# Mutating a minibinder against CheW

The target is the purine-binding chemotaxis protein CheW from Acanthopleuribacteraceae.

Target sequence: MEKQFMTFSIADGIYGINILGIKEINYSSRFTAVPLAADHLVGLLNLRGQIVTILDMSLALGYKTRDIHDETSLLIMKTNMELSHVARKHGIDTHTDQVGFMVDRIGDVISCDESEIESVPAHIDVDVSKYLEGVVKRDDSLVGIINVPELLKYP

Starting binder, 93 residues: MKEDEMLELLEMLAKKLQRRVPNSPSLREILDKMIEVFKDFVNGEGKLDDLEKRLDDVEKEFKKHGGIPFMVRMEFEIAFRFLEVLIEQRKKQ

Backbone model:
């Protein structure tokens, strides 16, 4: 089964989310960030009259808070109700609520066969690896495939 | 950030929470209390220091709750922070 992932960077890592679960990509200048007392950076986006909660992907993966910059982008997820029949057949889950992720930079879309998705190597930080469903090798790097439902259980 | 933008976003978030707060009378009571602080802020009712204390008390009640779905908890936290920022900005006017 062939799968396509939108790639993006967080710090020195490259990650991917199945494009069938992505609703759209927006630039960070289109949301309102709200600093929290804890080390959470969250925000709200008014997307055509609906509130989308924006989570800092770096904090969810256990990185420190990062500054917003020109390349910072928002990955807006489809809700479970918005998923196509094809997406559901591929086992894609997201969330009942509208959520988006702030990421450092959007990369390329990659295509791979399901058999190319490997187990997360032992050298990957356990705080990150628990939110990955696998890795895909590309050139000299690994693309960490995000387990979106698991990431949204982030404490 | 402009006060009008935060007010609009907070109003939209409050309406979302009202539709999605689960069958939990205590959590709904917390939401209602937060909304009353928001309404009093918008209407210019009461002293800002009193509103700030009321908001702090509501947040303390909220933090005692367990079993809150992650996204609902985040939405409450955002609402508390927006209202806190709004009150602080008006105190500087």
């Amino acid at each position: 089964m062939e799968k396509q992932f939108m790639t993006f960077s967080i710090a020195d890592g490259i990650y991917g989310i199945n494009i069938l679960g992505i609703k759209e990509i927006n630039y960070s200048s289109r949301f309102t960030a709200v600093p929290l007392a804890a080390d959470h950076l969250v925000g709200l986006l008014n997307l055509r009259g609906q509130i989308v909660t924006i989570l800092d992907m770096s904090l969810a993966l256990g990185y420190k808070t990062r500054d917003i910059h020109d390349e910072t982008s928002l990955l807006i997820m489809k809700t479970n109700m918005e998923l196509s029949h094809v997406a559901r057949k591929h086992g894609i889950d997201t969330h009942t609520d509208q959520v988006g992720f702030m990421v450092d930079r959007i990369g390329d879309v990659i295509s791979c066969d399901e058999s190319e998705i490997e187990s997360v190597p032992a050298h990957i930080d356990v705080d990150v690896s628990k939110y990955l469903e696998g890795v895909v090798k590309r050139d000299d790097s690994l693309v960490g495939i995000i387990n979106v439902p698991e990431l949204l259980k982030y404490p | 950030m402009k006060e009008d933008e935060m007010l609009e976003l907070l109003e939209m978030l409050a309406k979302k929470l009202q539709r999605r707060v689960p069958n939990s009378p205590s959590l709904r009571e917390i939401l209602d209390k937060m909304i009353e602080v928001f309404k009093d802020f918008v209407n210019g009712e009461g002293k800002l220091d009193d509103l700030e204390k009321r908001l702090d008390d509501v947040e303390k009640e909220f933090k005692k709750h367990g079993g809150i779905p992650f996204m609902v908890r985040m939405e409450f936290e955002i609402a508390f922070r927006f209202l806190e920022v709004l009150i602080e900005q008006r105190k500087k006017q």

All structures and effects on binding here are computational predictions, not measurements.

## Step 1: E8L, L9V, F70L

Together, E8L, L9V and F70L are predicted to weaken binding greatly, so the starting design remains the incumbent. Binder E8 originally grazes target N46, L9 rests on target T32 and L44, and F70 lies against target L55, L152 and Y154. The variant has no reliable pose. Shrinking both hydrophobic side chains may leave their patches poorly covered.

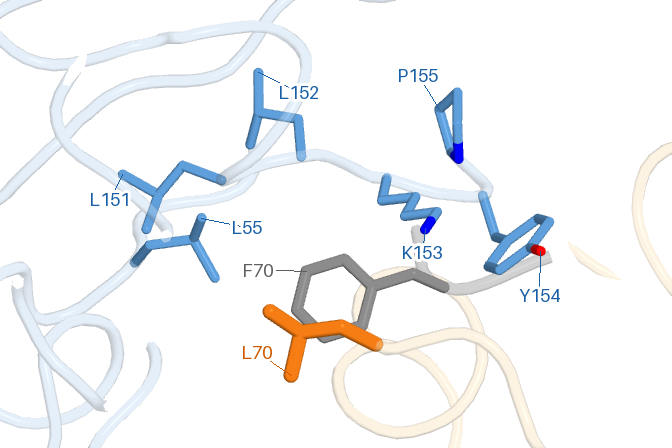
F70L near target L55, L152 and Y154, with the old side chain gray, the new one orange and target residues blue. Each close-up shows one of several predicted models, with close polar atoms joined by dashes; the text counts only contacts that most of the models share.

## Step 2: F70K, F82Y

F70K with F82Y leaves predicted affinity about level, and the incumbent stays. Binder K70 gives up target L55 and L152 but keeps Y154 and hydrogen-bonds to the L151 backbone. Binder Y82 retains the packing against target T32, V34 and L44, adding hydrogen bonds to the T32 and L44 backbones. Binder P69 and M74 also gain contacts, so gains and losses may cancel.

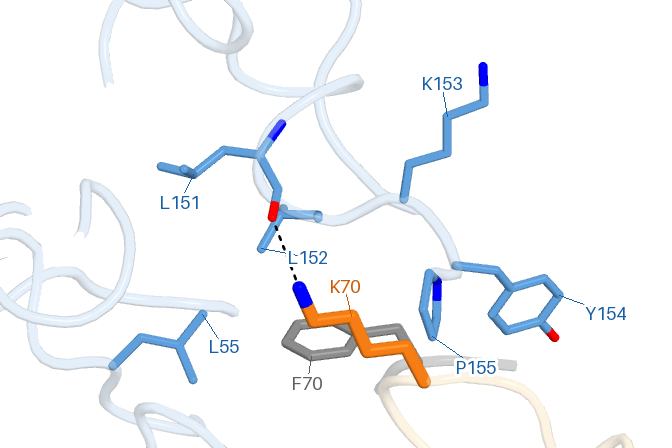
F70K beside target L151, L152 and Y154.

## Step 3: L13I, F70M, F82L

Predicted affinity is lower with L13I, F70M and F82L, which are dropped. In the incumbent, binder L13 and F82 share target L44. The variant cannot be placed confidently, but it loses aromatic rings at 70 and 82, suggesting that shape matters as well as hydrophobicity.

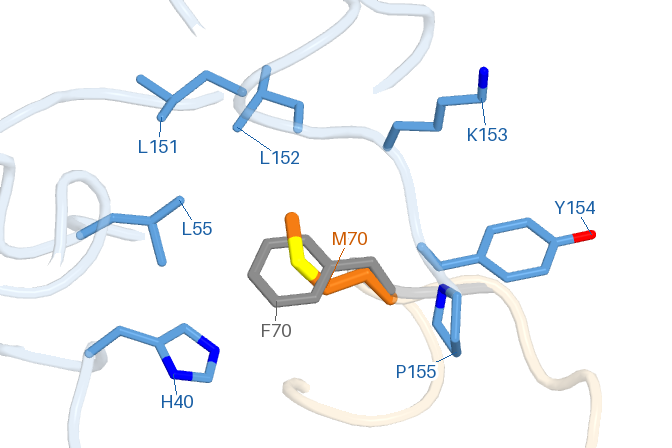
F70M with target H40, L55, L152 and Y154.

## Step 4: M12Y, I78L

The pair M12Y and I78L is predicted to be harmful and is discarded. Binder M12 lies across target N46, G49, Q50 and I51, while binder I78 meets target V42 and L44. A rigid ring or altered branching could spoil these fits, though the new pose is too uncertain to tell.

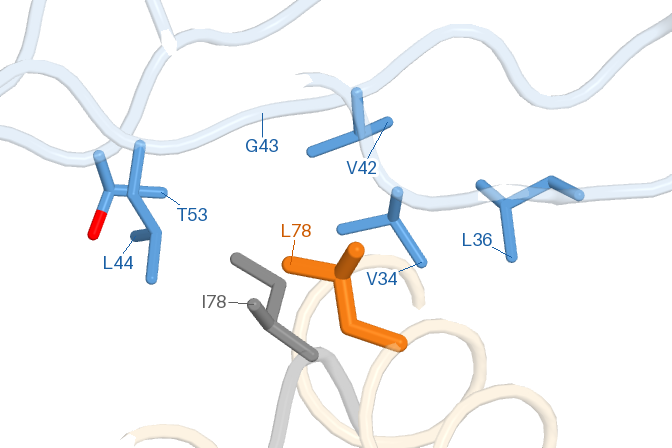
I78L among target V34, V42, G43 and L44.

## Step 5: F70V, R81I

F70V and R81I lower predicted affinity, leaving the incumbent in place. Binder R81 normally leans on target V34 and L36, a reminder that arginine can pack against nonpolar groups. No dependable pose emerges; the short, branched replacements may lack the reach of the originals.

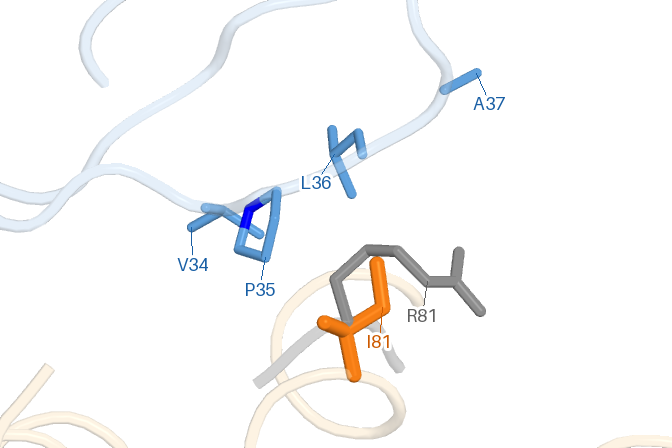
R81I next to target V34, P35 and L36.

## Step 6: M12E

M12E alone is predicted to weaken binding and is not kept. Its contacts cannot be assigned with confidence. Methionine covers the target surface around G49 and I51, where a carboxylate would probably pay a penalty for shedding water.

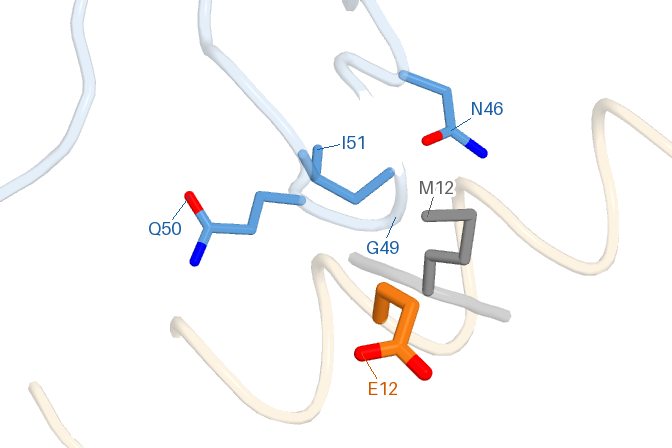
M12E facing target N46, G49, Q50 and I51.

## Step 7: R20V

R20V is predicted to be harmless, but does not displace the incumbent. Binder R20 forms a salt bridge with target D97, which valine only brushes. That bridge, as arginine makes it, seems to offer little net benefit.

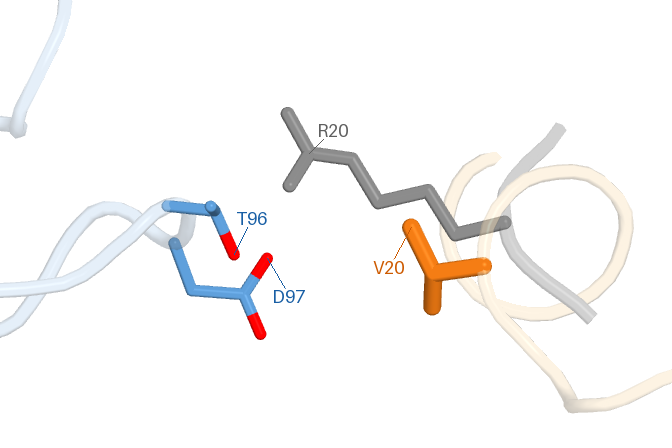
R20V near target T96 and D97.

## Step 8: R20K

With R20K, predicted affinity is higher, and this variant becomes the incumbent. Lysine preserves the packing and salt bridge with target D97, while binder M12 loses touch with target Q50. These contacts do not explain the gain, and neither does charge, which is unchanged.

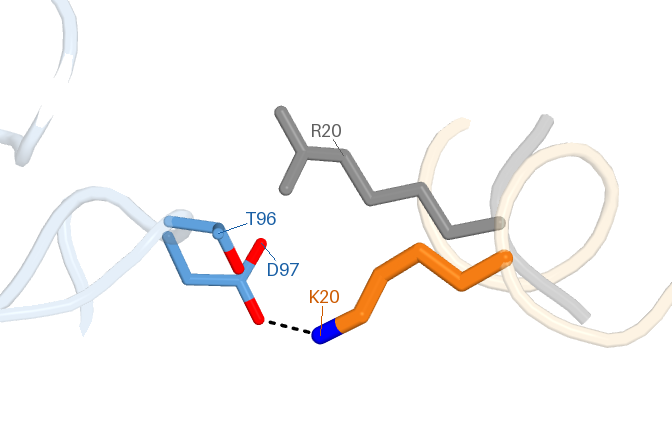
R20K near target T96 and D97.

## Step 9: E5K, M74I

E5K plus M74I is predicted to be helpful, and both carry forward. Binder K5 just reaches target T32, where E5 had no stable partner. Binder I74 trades methionine's packing against target L55 for glancing contact with L36, T53 and L55. Elsewhere, binder E8 gains a hydrogen bond to target N46, and binder F70 leaves target L55. The benefit may be indirect and cannot be assigned to either mutation.

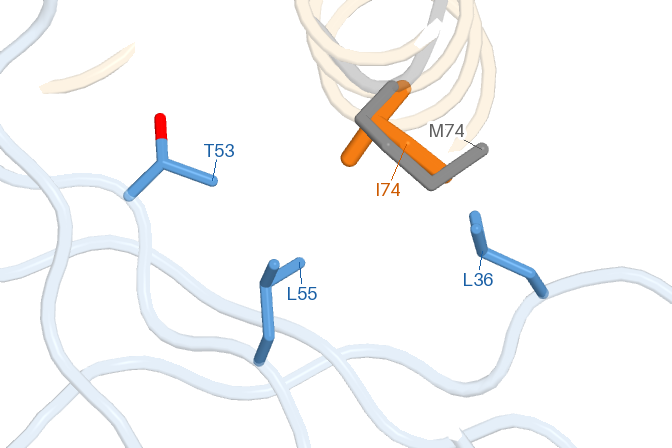
M74I among target L36, T53 and L55.

## Step 10: E61M, I68V, F70Y

Predicted affinity falls sharply with E61M, I68V and F70Y, so none is kept. Binder positions 61 and 68 have no lasting target contact before or after. Binder Y70 keeps target L152 and adds Y154 and P155, but binder E75 loses its hydrogen bond to target T53. These changes hardly account for so large a drop.

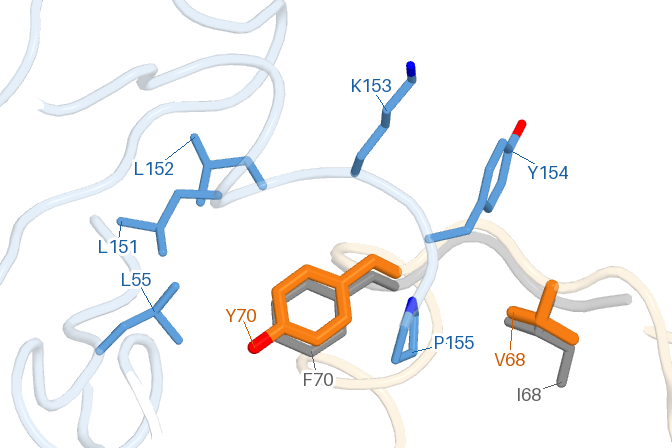
F70Y and I68V with target L152, Y154 and P155.

## Step 11: L9Y, E75Q

L9Y with E75Q is predicted to be very harmful, and the incumbent holds. Binder Y9 touches the same target residues as leucine, but neighboring E8 and M12 lose their interactions with target N46, and binder L13 leaves target L44. The bulkier ring may push helix 1 away. Binder Q75 also lacks glutamate's hydrogen bond to target T53.

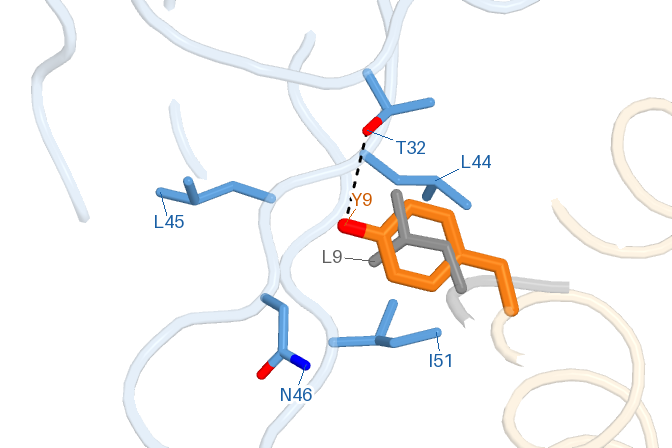
L9Y amid target T32, L44, N46 and I51.

## Step 12: K2R, F70Y, E77Y

Combining K2R, F70Y and E77Y gives much lower predicted affinity, and the set is dropped. Binder position 2 stays off the target, and position 77 still meets target L36. Binder Y70 adds packing against target K153 and Y154 and a hydrogen bond to the Y154 backbone, so the contacts leave the loss unexplained. F70Y, shared with step 10, is a suspect but is not isolated.

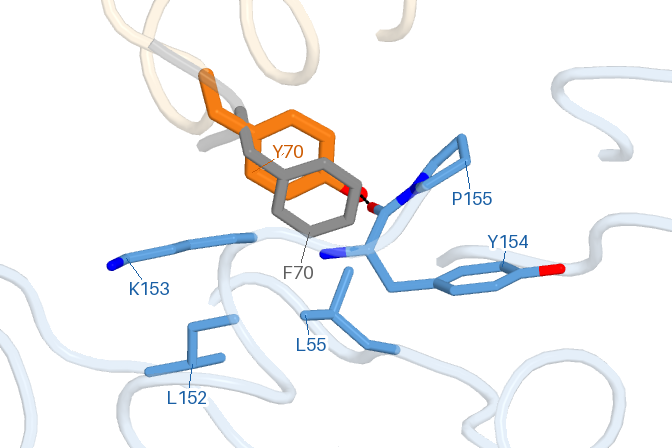
F70Y beside target L152, K153 and Y154.

## Step 13: K20R, E75R

K20R and E75R are predicted to weaken binding substantially, and neither is retained. Binder R75 replaces a like-charge pairing with target D97 by a salt bridge and bonds to the Q98 backbone. Binder R20 also bridges to target D97 and bonds to the T96 backbone, but binder K16 loses its own bridge. Positive side chains may be competing for the aspartate, and the pair also undoes step 8.

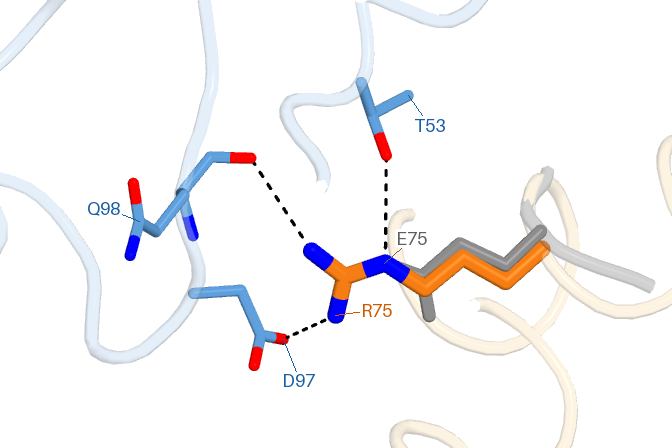
E75R with target T53, D97 and Q98.

## Step 14: M71I, E77Y

M71I and E77Y raise predicted affinity and enter the incumbent. Binder I71 keeps target H95 and V99 while exchanging T53 for D97. Binder Y77 extends from target L36 onto P35 and V42 and hydrogen-bonds to the P35 backbone. Binder M6 and I74 gain target T32 and V42, respectively. Tyrosine engages more of this nonpolar patch than in step 12, which may help, although M71I could also contribute.

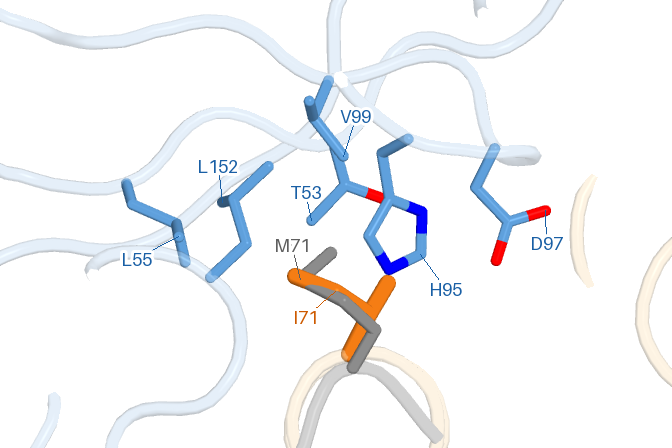
M71I among target T53, H95, D97 and V99.

## Step 15: I74V, Y77E

Predicted affinity is far lower after I74V and Y77E, so the incumbent stands. Binder V74 still meets target V42 and L55, but E77 surrenders tyrosine's contacts and merely skims target H40. Binder M6 and L9 lose packing too. This fits a role for the ring at 77 without clearing I74V.

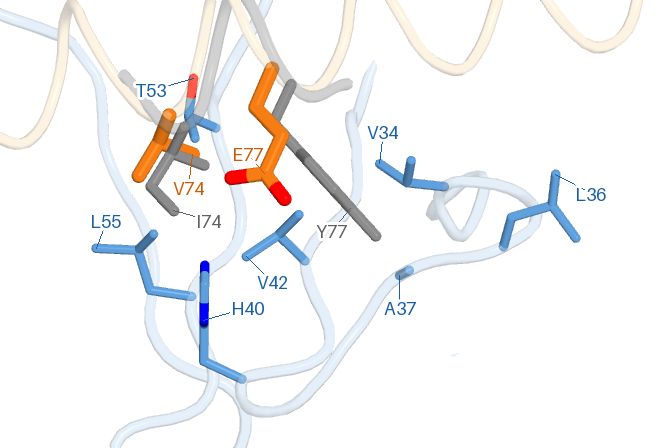
I74V and Y77E near target L36, H40, V42 and L55.

## Step 16: E8K, E75I, F82H

The set E8K, E75I and F82H is predicted to be severely harmful and is discarded. It replaces the binder's hydrogen-bonding partners for target N46 and T53, and puts a more polar ring where F82 covers target T32, V34 and L44. Without a trustworthy pose, any of these could be responsible.

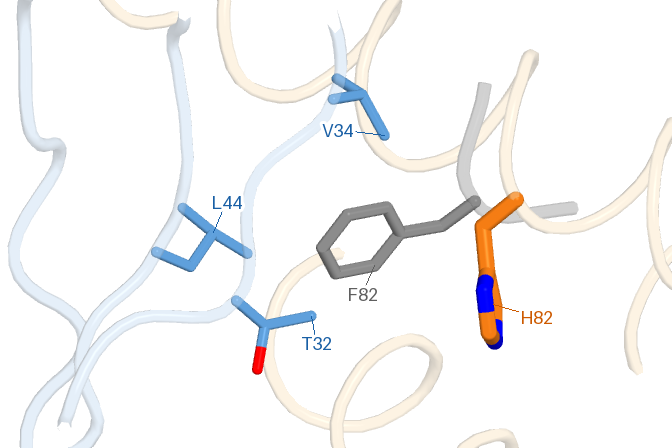
F82H laid onto the earlier design's pose, beside target T32, V34 and L44.

## Step 17: F70W, R73W, E75Q

F70W, R73W and E75Q are predicted to strengthen binding, and all are kept. Binder W70 retains target Y154 and trades L152 for L59 and P155. Binder W73 reaches target L36, where arginine had no persistent contact. Binder Q75 hydrogen-bonds to target T53 and D97, with no negative charge left to oppose the aspartate. Broader aromatic packing and reduced repulsion may both contribute, though E75Q also belongs to the losing pair in step 11.

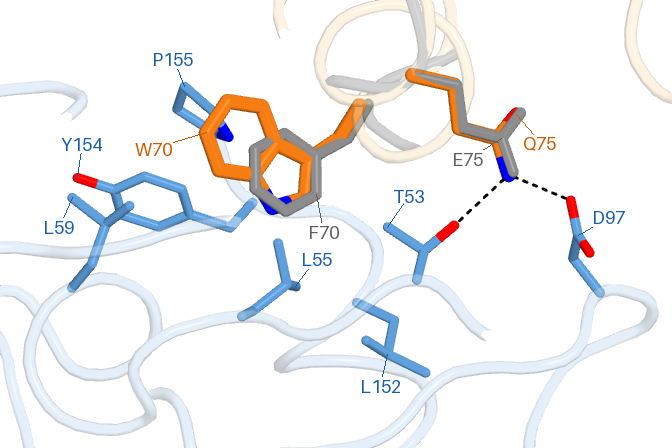
F70W and E75Q with target T53, L59, D97, Y154 and P155.

## The resulting design

The best design is that of step 17, carrying E5K, R20K, F70W, M71I, R73W, M74I, E75Q and E77Y. Its predicted affinity is far higher than the starting design's, and its interface is modelled confidently.

Final sequence: MKEDKMLELLEMLAKKLQRKVPNSPSLREILDKMIEVFKDFVNGEGKLDDLEKRLDDVEKEFKKHGGIPWIVWIQFYIAFRFLEVLIEQRKKQ

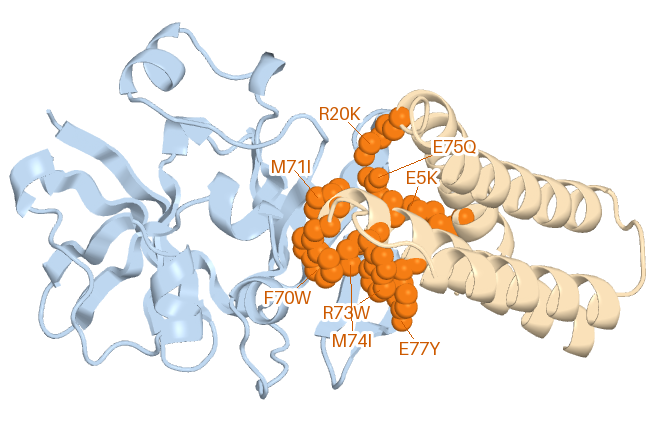
The final complex, with the target pale blue, the binder pale orange and side chains that differ from the start as orange spheres.

## What CheW wants from a binder

The predictions favor a largely hydrophobic face on binder helices 1 and 4. On helix 4, that means aromatics: W70 against target L59, Y154 and P155, W73 and Y77 around target L36, and F82 over target T32, V34 and L44. Isoleucines at 71, 74 and 78 fill between them. On helix 1, L9, M12 and L13 cover the target surface around L44 and I51.

Among polar contacts, the predictions favor binder E8 at target N46 and, around target D97, lysines at 16 and 20 with a neutral glutamine at 75.

They disfavor glutamate at binder position 12 and rank arginine below lysine at 20. Less certainly, since the mutations come in groups, they argue against a bulky ring at 9, aliphatic residues or tyrosine at 70, glutamate at 77, leucine or histidine at 82, and more positive charge crowding target D97.